The target was a putative Fis-like DNA-binding protein from Gammaproteobacteria.

Target sequence: MGAPTPTDIAEPFSLRQAVERSMAVYLSDIDEEDENLVANLYDLVMSEIEPPLIQAVLDHNAGNQSRTSTMLGLNRGTLRKKIRQYGLRV

Starting nanobody, numbered sequentially along the chain: QVQLVESGGGLVQAGGSLRLSCAASGITSSILYMAWYRQDPGKQRALVARIFAFGSTYYDDSVKGRFTISRDNAKNTVHLQMNSLKPEDTAVYYCNAVGAGNHPEYWGQGTQVTVSS

This is the structural model for those sequences.
């Protein structure tokens, strides 16, 4: 909830808040198990964020990969690799 | 050496259910996500469902509401609960996993699912 600011639509979850909440839960579980930090945490988080990000921009552009790559700031080869890797809808 | 072993396939009547399981062994790094693909004879493998380490899921439109993917990260195991099965779900189902780092891809050998009308 933080400092909710109601709008005409349900209070939006900011991207920052979503990440903060998810990481707080995750790191709390690690501390309780007394494990060392999980290797590759950055990779784990980014791999989960990339598919919805890329899919949303693909949908916005009706599958046009040139416009999608430009909007995301990725070159076309990188975008195609990620689309294949994640099995995204084009 | 990483191995993915699928189980739970078989023959079932339309409207029935099956639960596929896949166990990964030999894993030396974190698994970013696991997935189920299926392949009809003469066609390419198609993504059915995917699940990420934090629990986000993807489903192909043809299976939404009927299939549920779940993951046990501690055991590196993924399951596919398939309900309301249709003859068009007949395929070889493959387990897939992608590891952290250089993003190595791992594939199982497949398990046959046959749905009779």
């Amino acid at each position: 909830m933080g400092a909710p600011t109601p709008t005409d639509i349900a209070e939006p979850f900011s991207l920052r808040q979503a990440v903060e909440r998810s990481m707080a839960v995750y790191l709390s579980d690690i501390d309780e198990e007394d494990e060392n930090l999980v290797a590759n945490l950055y990779d784990l988080v980014m791999s989960e964020i990339e598919p919805p990000l890329i899919q949303a921009v693909l949908d916005h552009n009706a599958g046009n990969q040139s416009r999608t790559s430009t909007m995301l700031g990725l070159n076309r080869g990188t975008l195609r690799k990620k689309i294949r890797q994640y099995g995204l809808r084009v | 050496q990483v191995q993915l072993v699928e189980s739970g396939g078989g023959l079932v009547q339309a409207g029935g259910s099956l639960r596929l399981s896949c166990a990964a062994s030999g894993i030396t790094s974190s698994i970013l996500y696991m997935a189920w693909y299926r392949q009809d004879p003469g066609k390419q493998r198609a993504l059915v469902a995917r699940i990420f380490a934090f629990g986000s899921t993807y489903y192909d439109d043809s299976v939404k509401g009927r299939f549920t993917i779940s993951r046990d990260n501690a055991k590196n195991t993924v399951h596919l609960q398939m309900n309301s099965l249709k003859p068009e779900d007949t395929a070889v189902y493959y387990c897939n996993a992608v590891g952290a780092g250089n993003h190595p891809e791992y594939w199982g050998q497949g398990t046959q699912v046959t749905v009779s009308s």

All structures and binding outcomes here are predictions from modeled interfaces, not measurements.

## Candidate 1: Tyr58→Lys

Tyr58→Lys, in the binder's CDR2, was predicted to destabilize the complex severely. The tyrosine had only grazed the target's Arg89, yet with lysine no reliable binding pose emerged. Repulsion between positive charges or loss of the ring might have contributed. The starting design remained the running best.

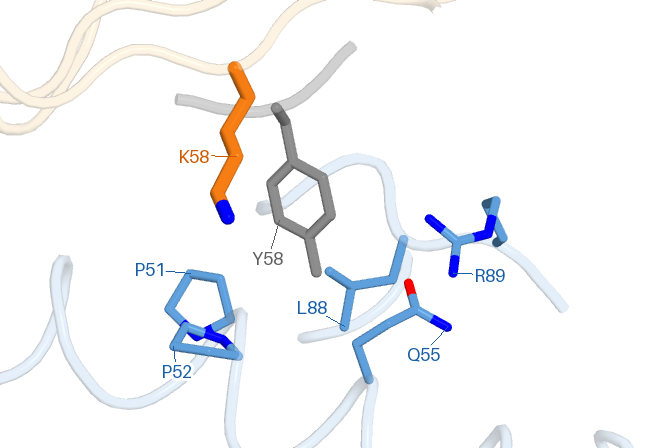
Tyr58→Lys near target Pro51, Pro52 and Arg89, with the old side chain gray, the new one orange and target residues blue. Here and below, any dashes link polar atoms that lie close in one sampled model; the text follows the consensus of the predictions, so the two can differ.

## Candidate 2: His103→Lys

Predicted destabilization followed His103→Lys in CDR3, and it was discarded. The histidine had packed against target Asp43 and hydrogen-bonded to both Asp43 and Gln85. Lysine left the pose uncertain, suggesting that a flexible positive side chain could not replace the compact polar ring, even beside an acid.

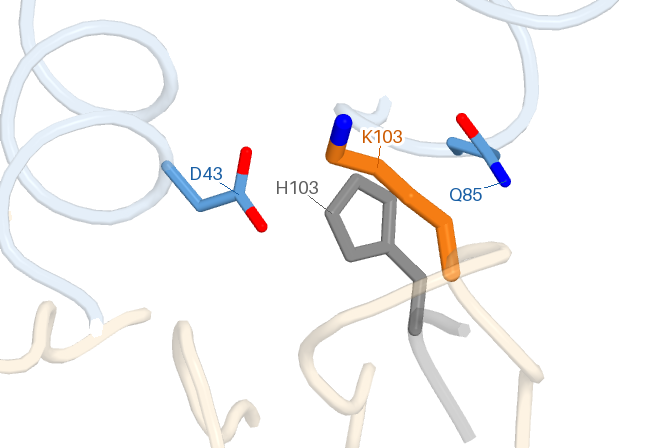
His103→Lys with target Asp43 and Gln85.

## Candidate 3: Gly99→Ala

Gly99→Ala, also in CDR3, was predicted to stabilize the complex and gave a new running best. Neither residue touched the target steadily, but nearby Val98 and the His103 backbone gained contacts with target Gln85. The binder's Ser30 switched its hydrogen bond from target Ala39 to Asn40, while CDR2 lost backbone bonds to target Glu48. Alanine restricts backbone motion, so it may have helped by shaping the loop.

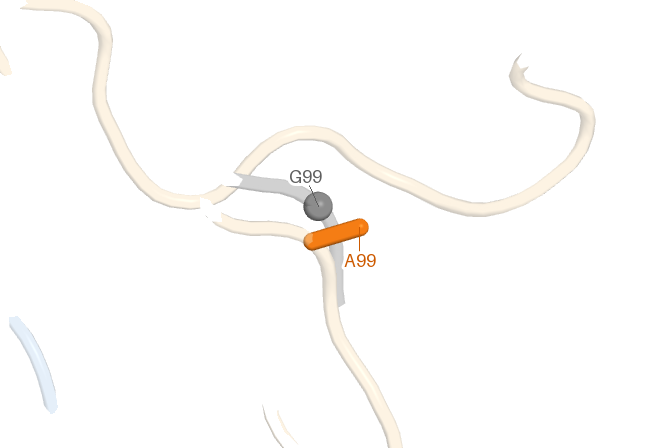
Gly99→Ala, with no target residue close enough to be drawn.

## Candidate 4: Tyr58→Glu

With Tyr58→Glu in CDR2, the complex was predicted to be less stable than with the running best, which was kept. Glutamate might have paired with target Arg89 but made no steady contact. Despite gains elsewhere, CDR3 lost contacts with target Gln85 and the salt bridge from its Glu105 to target Arg84. Both charges had now fared worse than tyrosine, so repulsion alone was an insufficient explanation.

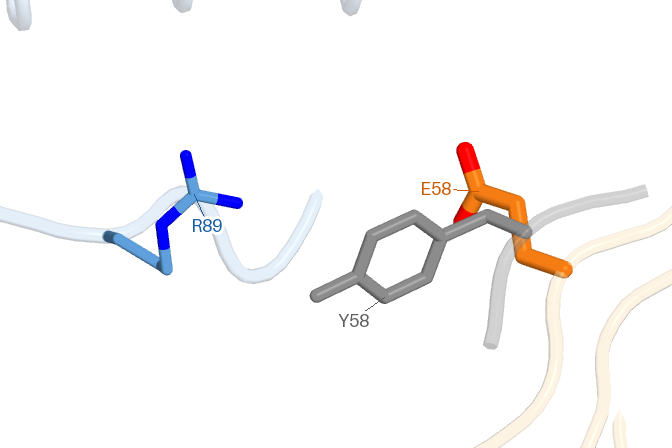
Tyr58→Glu with target Arg89.

## Candidate 5: His103→Val

His103→Val in CDR3 was predicted to be strongly destabilizing and was dropped. Valine's side chain could not reproduce the histidine's hydrogen bond to target Asp43, and no dependable pose was found. Together with the lysine result, this suggested that both shape and polarity mattered here.

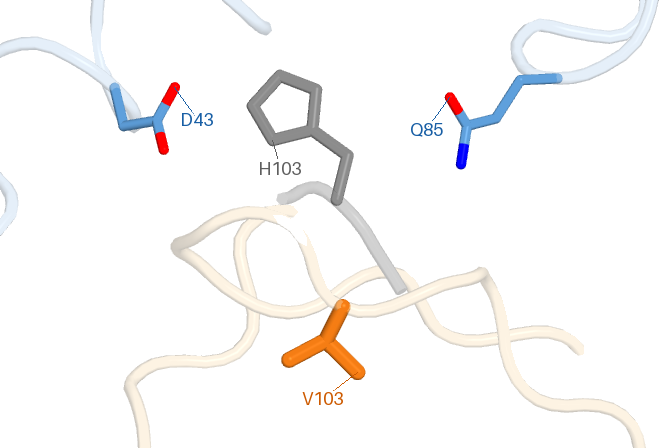
His103→Val laid onto the earlier design's pose, with target Asp43 and Gln85.

## Candidate 6: Leu32→Ile

The CDR1 substitution Leu32→Ile was predicted to destabilize the complex, so leucine stayed. Leucine had rested against Asp43, Leu44 and Ser47 on a target helix. Isoleucine no longer reached Asp43, and the binder's His103 also lost its packing there. Branching closer to the backbone probably suited this surface less well.

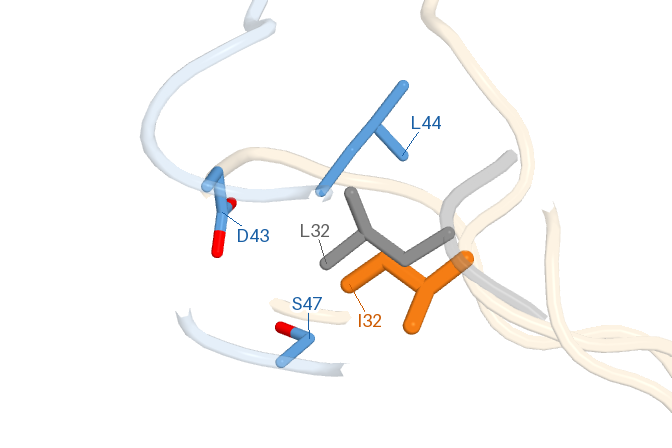
Leu32→Ile with target Asp43, Leu44 and Ser47.

## Candidate 7: Ala53→Gln

Ala53→Gln in CDR2 brought a predicted gain in stability and joined the running best. Alanine had scarcely reached target Leu44, whereas glutamine packed against both Leu37 and Leu44. The binder's Arg50 also gained packing on target Pro51. Although glutamine has a polar tip, its methylene groups can cover hydrophobic surface, which may explain the benefit.

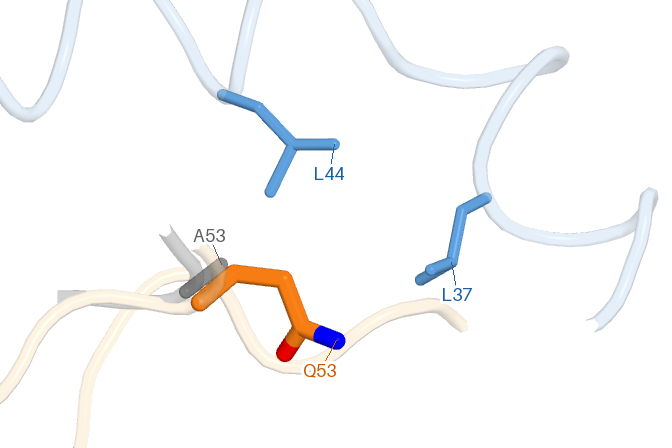
Ala53→Gln with target Leu37 and Leu44.

## Candidate 8: Ser56→Gly

A large predicted destabilization came with Ser56→Gly in CDR2, which was not kept. Serine's side chain had hydrogen-bonded to target Glu48, and glycine offered only a backbone bond. The binder's Arg50 and framework Tyr37 also lost their packing on target Pro51 and Gly87, respectively. Losing the hydroxyl and loosening the loop could both have mattered.

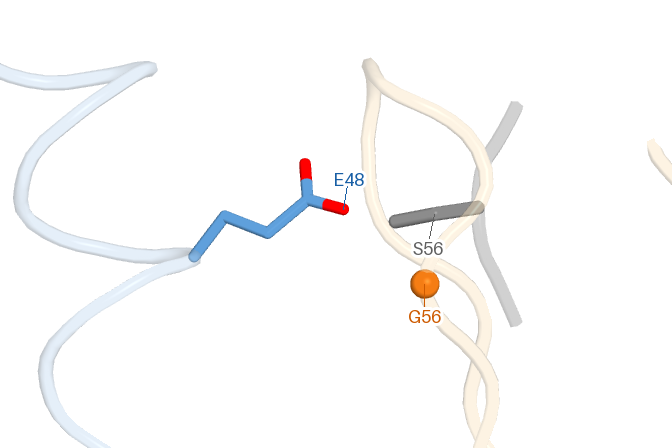
Ser56→Gly with target Glu48.

## Candidate 9: Val98→His

Val98→His, at the start of CDR3, was predicted to destabilize the complex greatly and was rejected. Valine had only brushed target Gln85, so its contacts did not explain why histidine yielded no reliable pose. The larger ring may have crowded the loop.

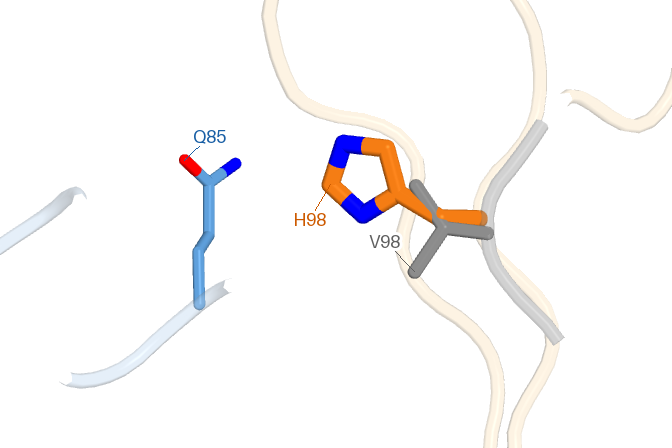
Val98→His with target Gln85.

## Candidate 10: Leu32→Lys/Glu105→Leu

Together, Leu32→Lys/Glu105→Leu were predicted to destabilize the complex sharply, and neither was retained. In CDR1, lysine preserved leucine's packing and added a salt bridge to target Asp43. In CDR3, leucine gave up glutamate's salt bridge to target Arg84 and its contacts with Gln85. The new charge pair did not rescue the design, though the two effects could not be separated.

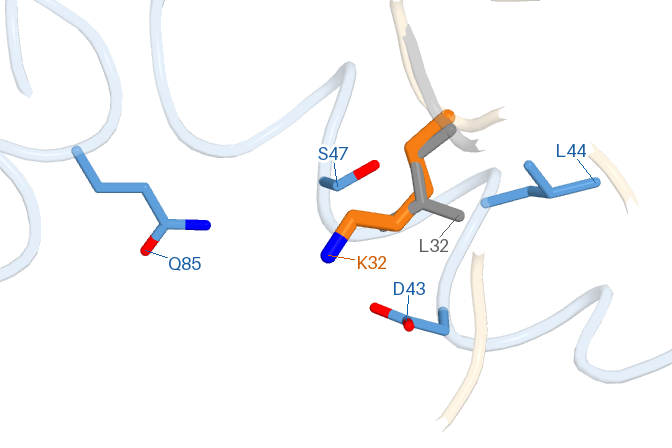
Leu32→Lys with target Asp43, Leu44, Ser47 and Gln85.

## Candidate 11: Ser30→Leu/Ile31→Val

The CDR1 pair Ser30→Leu/Ile31→Val was predicted to stabilize the complex and was carried forward. Serine had hydrogen-bonded to and packed on target Asn40, while leucine spread across Asn36, Leu37, Asn40 and Leu44. Isoleucine had grazed target Leu44, and valine made no steady contact. Broader hydrophobic coverage was a plausible cause, but neither substitution was tested alone.

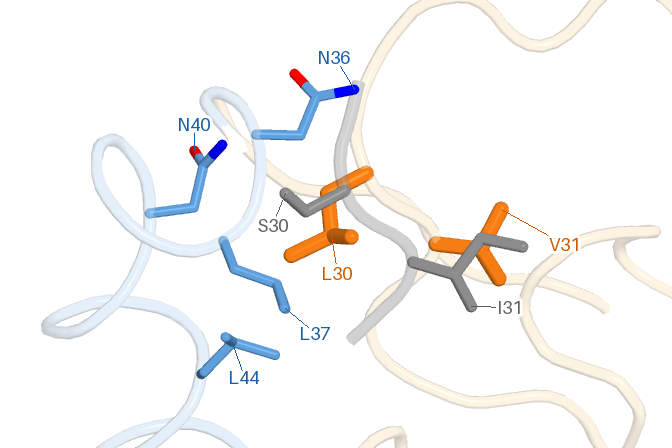
Ser30→Leu/Ile31→Val with target Asn36, Leu37, Asn40 and Leu44.

## Candidate 12: Thr28→Asn/Tyr58→Arg

Thr28→Asn/Tyr58→Arg produced a steep predicted loss of stability, leaving the running best unchanged. In CDR1, Thr28 had lightly touched target Asn36, and in CDR2, Tyr58 by now hydrogen-bonded to target Arg89. The candidate had no trustworthy pose. Losing that tyrosine may have hurt, but the asparagine could also have contributed.

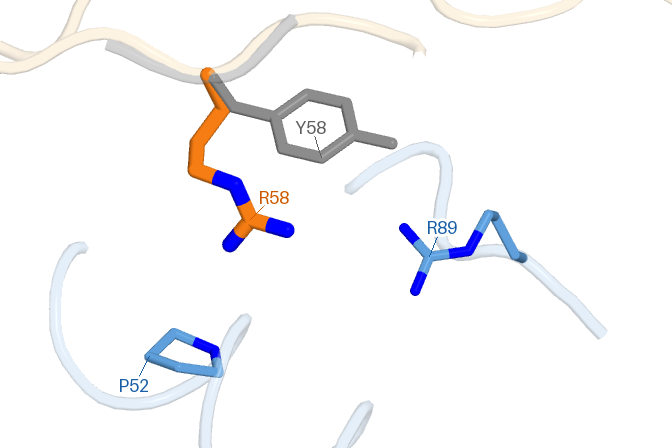
Tyr58→Arg laid onto the earlier design's pose, with target Pro52 and Arg89.

## Candidate 13: Phe52→Tyr/Tyr58→Arg

For Phe52→Tyr/Tyr58→Arg, both in CDR2, the prediction was severe destabilization, and the pair was set aside. Phe52 had packed on target Ser47 and Glu48, but the new pose was too uncertain to interpret. Arg58 was shared with the previous candidate, making it a suspect and leaving the effect of tyrosine at 52 unknown.

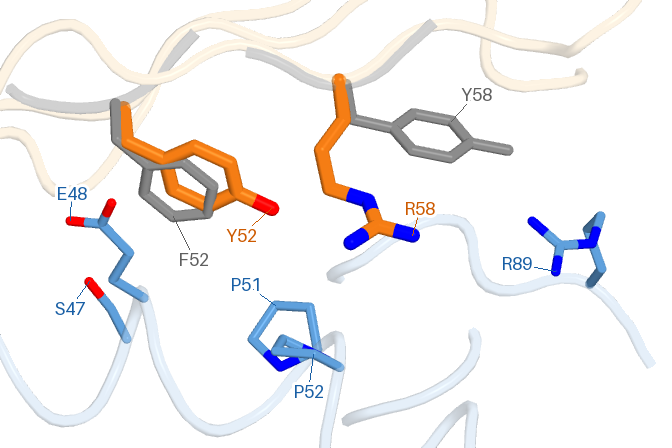
Phe52→Tyr/Tyr58→Arg laid onto the earlier design's pose, with target Ser47, Glu48, Pro51 and Arg89.

## Candidate 14: Tyr58→Asp/His103→Phe

Tyr58→Asp/His103→Phe was predicted to leave the complex far less stable and was not adopted. In CDR2, aspartate lost tyrosine's bond to target Arg89. In CDR3, phenylalanine packed on target Asp43, Ser47 and Gln85 and kept the backbone bond to Gln85, but could not hydrogen-bond to Asp43. The extra packing apparently did not offset the combined polar losses.

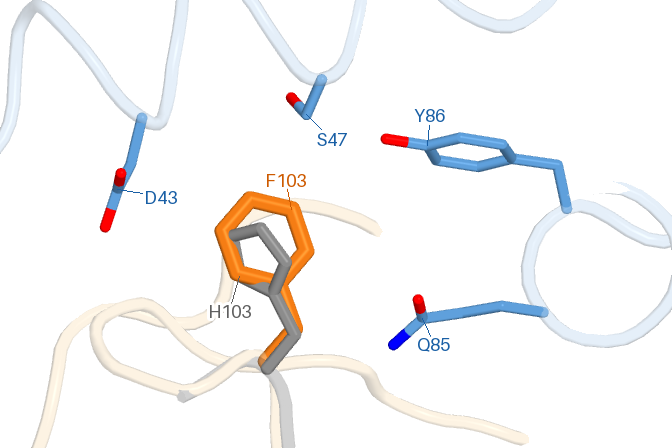
His103→Phe with target Asp43, Ser47, Gln85 and Tyr86.

## Candidate 15: Tyr33→Lys

In CDR1, Tyr33→Lys was predicted to destabilize the complex heavily, so tyrosine remained. It had packed on target Tyr86 and hydrogen-bonded to the backbone of Gln85. With lysine, no credible pose was obtained, perhaps because a flexible charged chain could not stand in for a flat ring.

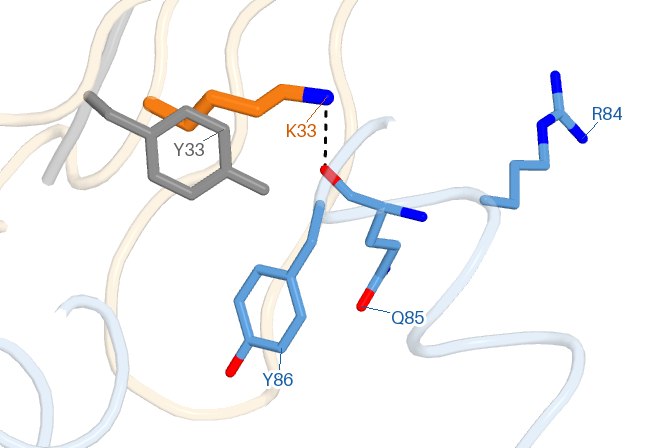
Tyr33→Lys with target Arg84, Gln85 and Tyr86.

## Candidate 16: Arg50→Lys

Arg50→Lys in CDR2 lowered the predicted stability of the complex and was discarded. Lysine kept the positive charge and the hydrogen bond to the backbone of target Tyr86, but lost the packing on Pro51. Arginine's longer reach and flat guanidinium group probably let it serve both sites.

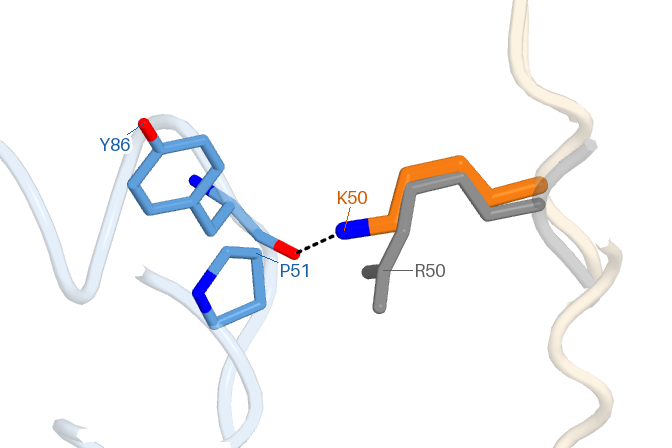
Arg50→Lys with target Pro51 and Tyr86.

## Candidate 17: Leu30→Ser/Glu105→Asp

Marked destabilization was predicted for Leu30→Ser/Glu105→Asp, and the running best stood. Serine removed the CDR1 side chain that covered target Leu37 and Leu44, while aspartate shortened the CDR3 acid that reached target Arg84. No reliable pose resulted, and either change or both could have been responsible.

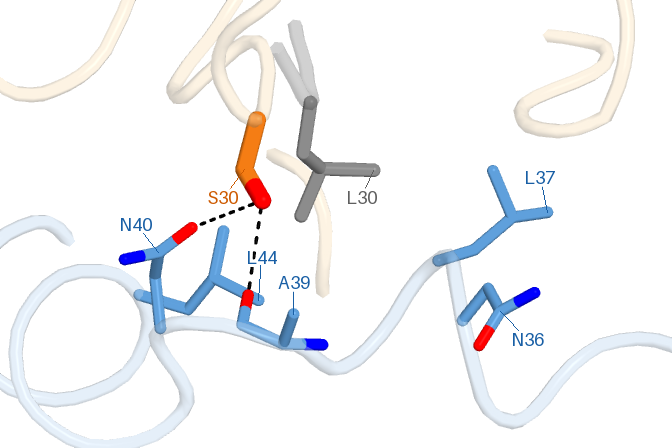
Leu30→Ser with target Asn36, Leu37, Asn40 and Leu44.

## Candidate 18: Tyr33→Phe/Phe52→Trp

Tyr33→Phe/Phe52→Trp was predicted to stabilize the complex and became the running best. In CDR1, phenylalanine lost the hydrogen bond to the backbone of target Gln85, but kept the packing on Tyr86 and added Ser47. In CDR2, tryptophan extended the packing on target Ser47 and Glu48 to Pro51 and hydrogen-bonded to the Ser47 backbone. Better aromatic coverage may explain the gain, although neither substitution could be credited alone.

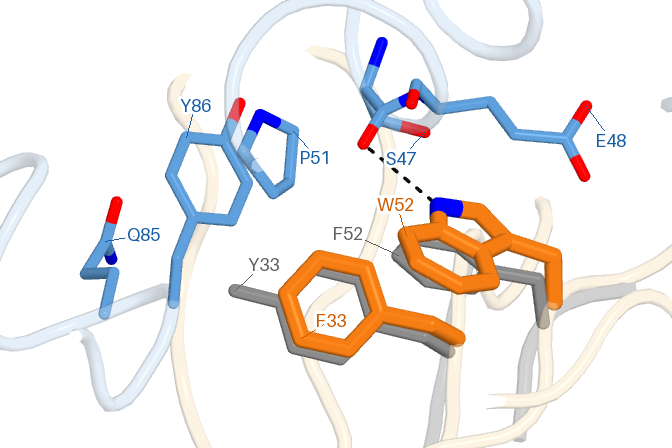
Tyr33→Phe/Phe52→Trp with target Ser47, Glu48, Pro51, Gln85 and Tyr86.

## The final design and the target's preferences

Candidate 18 was the best overall, with a confidently modeled interface and a complex predicted to be far more stable than the starting one. It carried Ser30→Leu/Ile31→Val/Tyr33→Phe/Phe52→Trp/Ala53→Gln/Gly99→Ala.

Final sequence: QVQLVESGGGLVQAGGSLRLSCAASGITSLVLFMAWYRQDPGKQRALVARIWQFGSTYYDDSVKGRFTISRDNAKNTVHLQMNSLKPEDTAVYYCNAVAAGNHPEYWGQGTQVTVSS

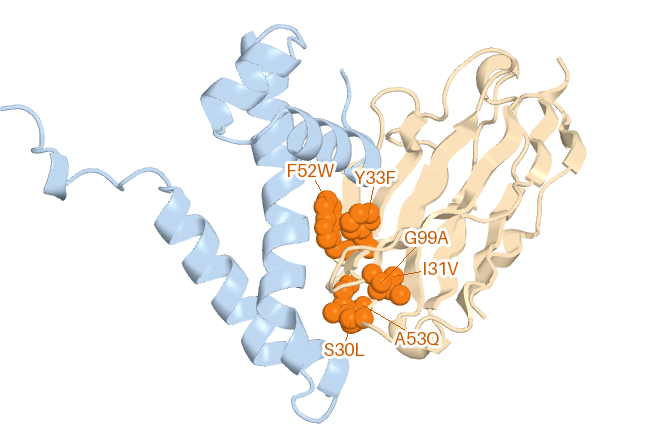
The final complex, with the target pale blue, the binder pale orange and side chains that differ from the start as orange spheres.

The predictions favored broad packing along the target's helical face from Leu37 to Pro51. The binder supplied it with leucines at 30 and 32, glutamine at 53 and aromatic rings at 33, 52 and 54, with Phe33 also covering target Tyr86. Alanine was preferred to glycine at 99, probably for loop shape.

Around this patch, the predictions favored precisely placed polar groups on the binder: His103 for target Asp43, Ser56 for Glu48, Arg50 for the Tyr86 backbone, Tyr58 for Arg89 and, on evidence from paired substitutions only, Glu105 for Arg84.

They argued against charged residues at binder position 58, lysine at 33, glycine at 56, histidine at 98 and every replacement tried for His103. Even the conservative Leu32→Ile and Arg50→Lys were disfavored, suggesting that this target required the right shape and reach as well as the right chemistry.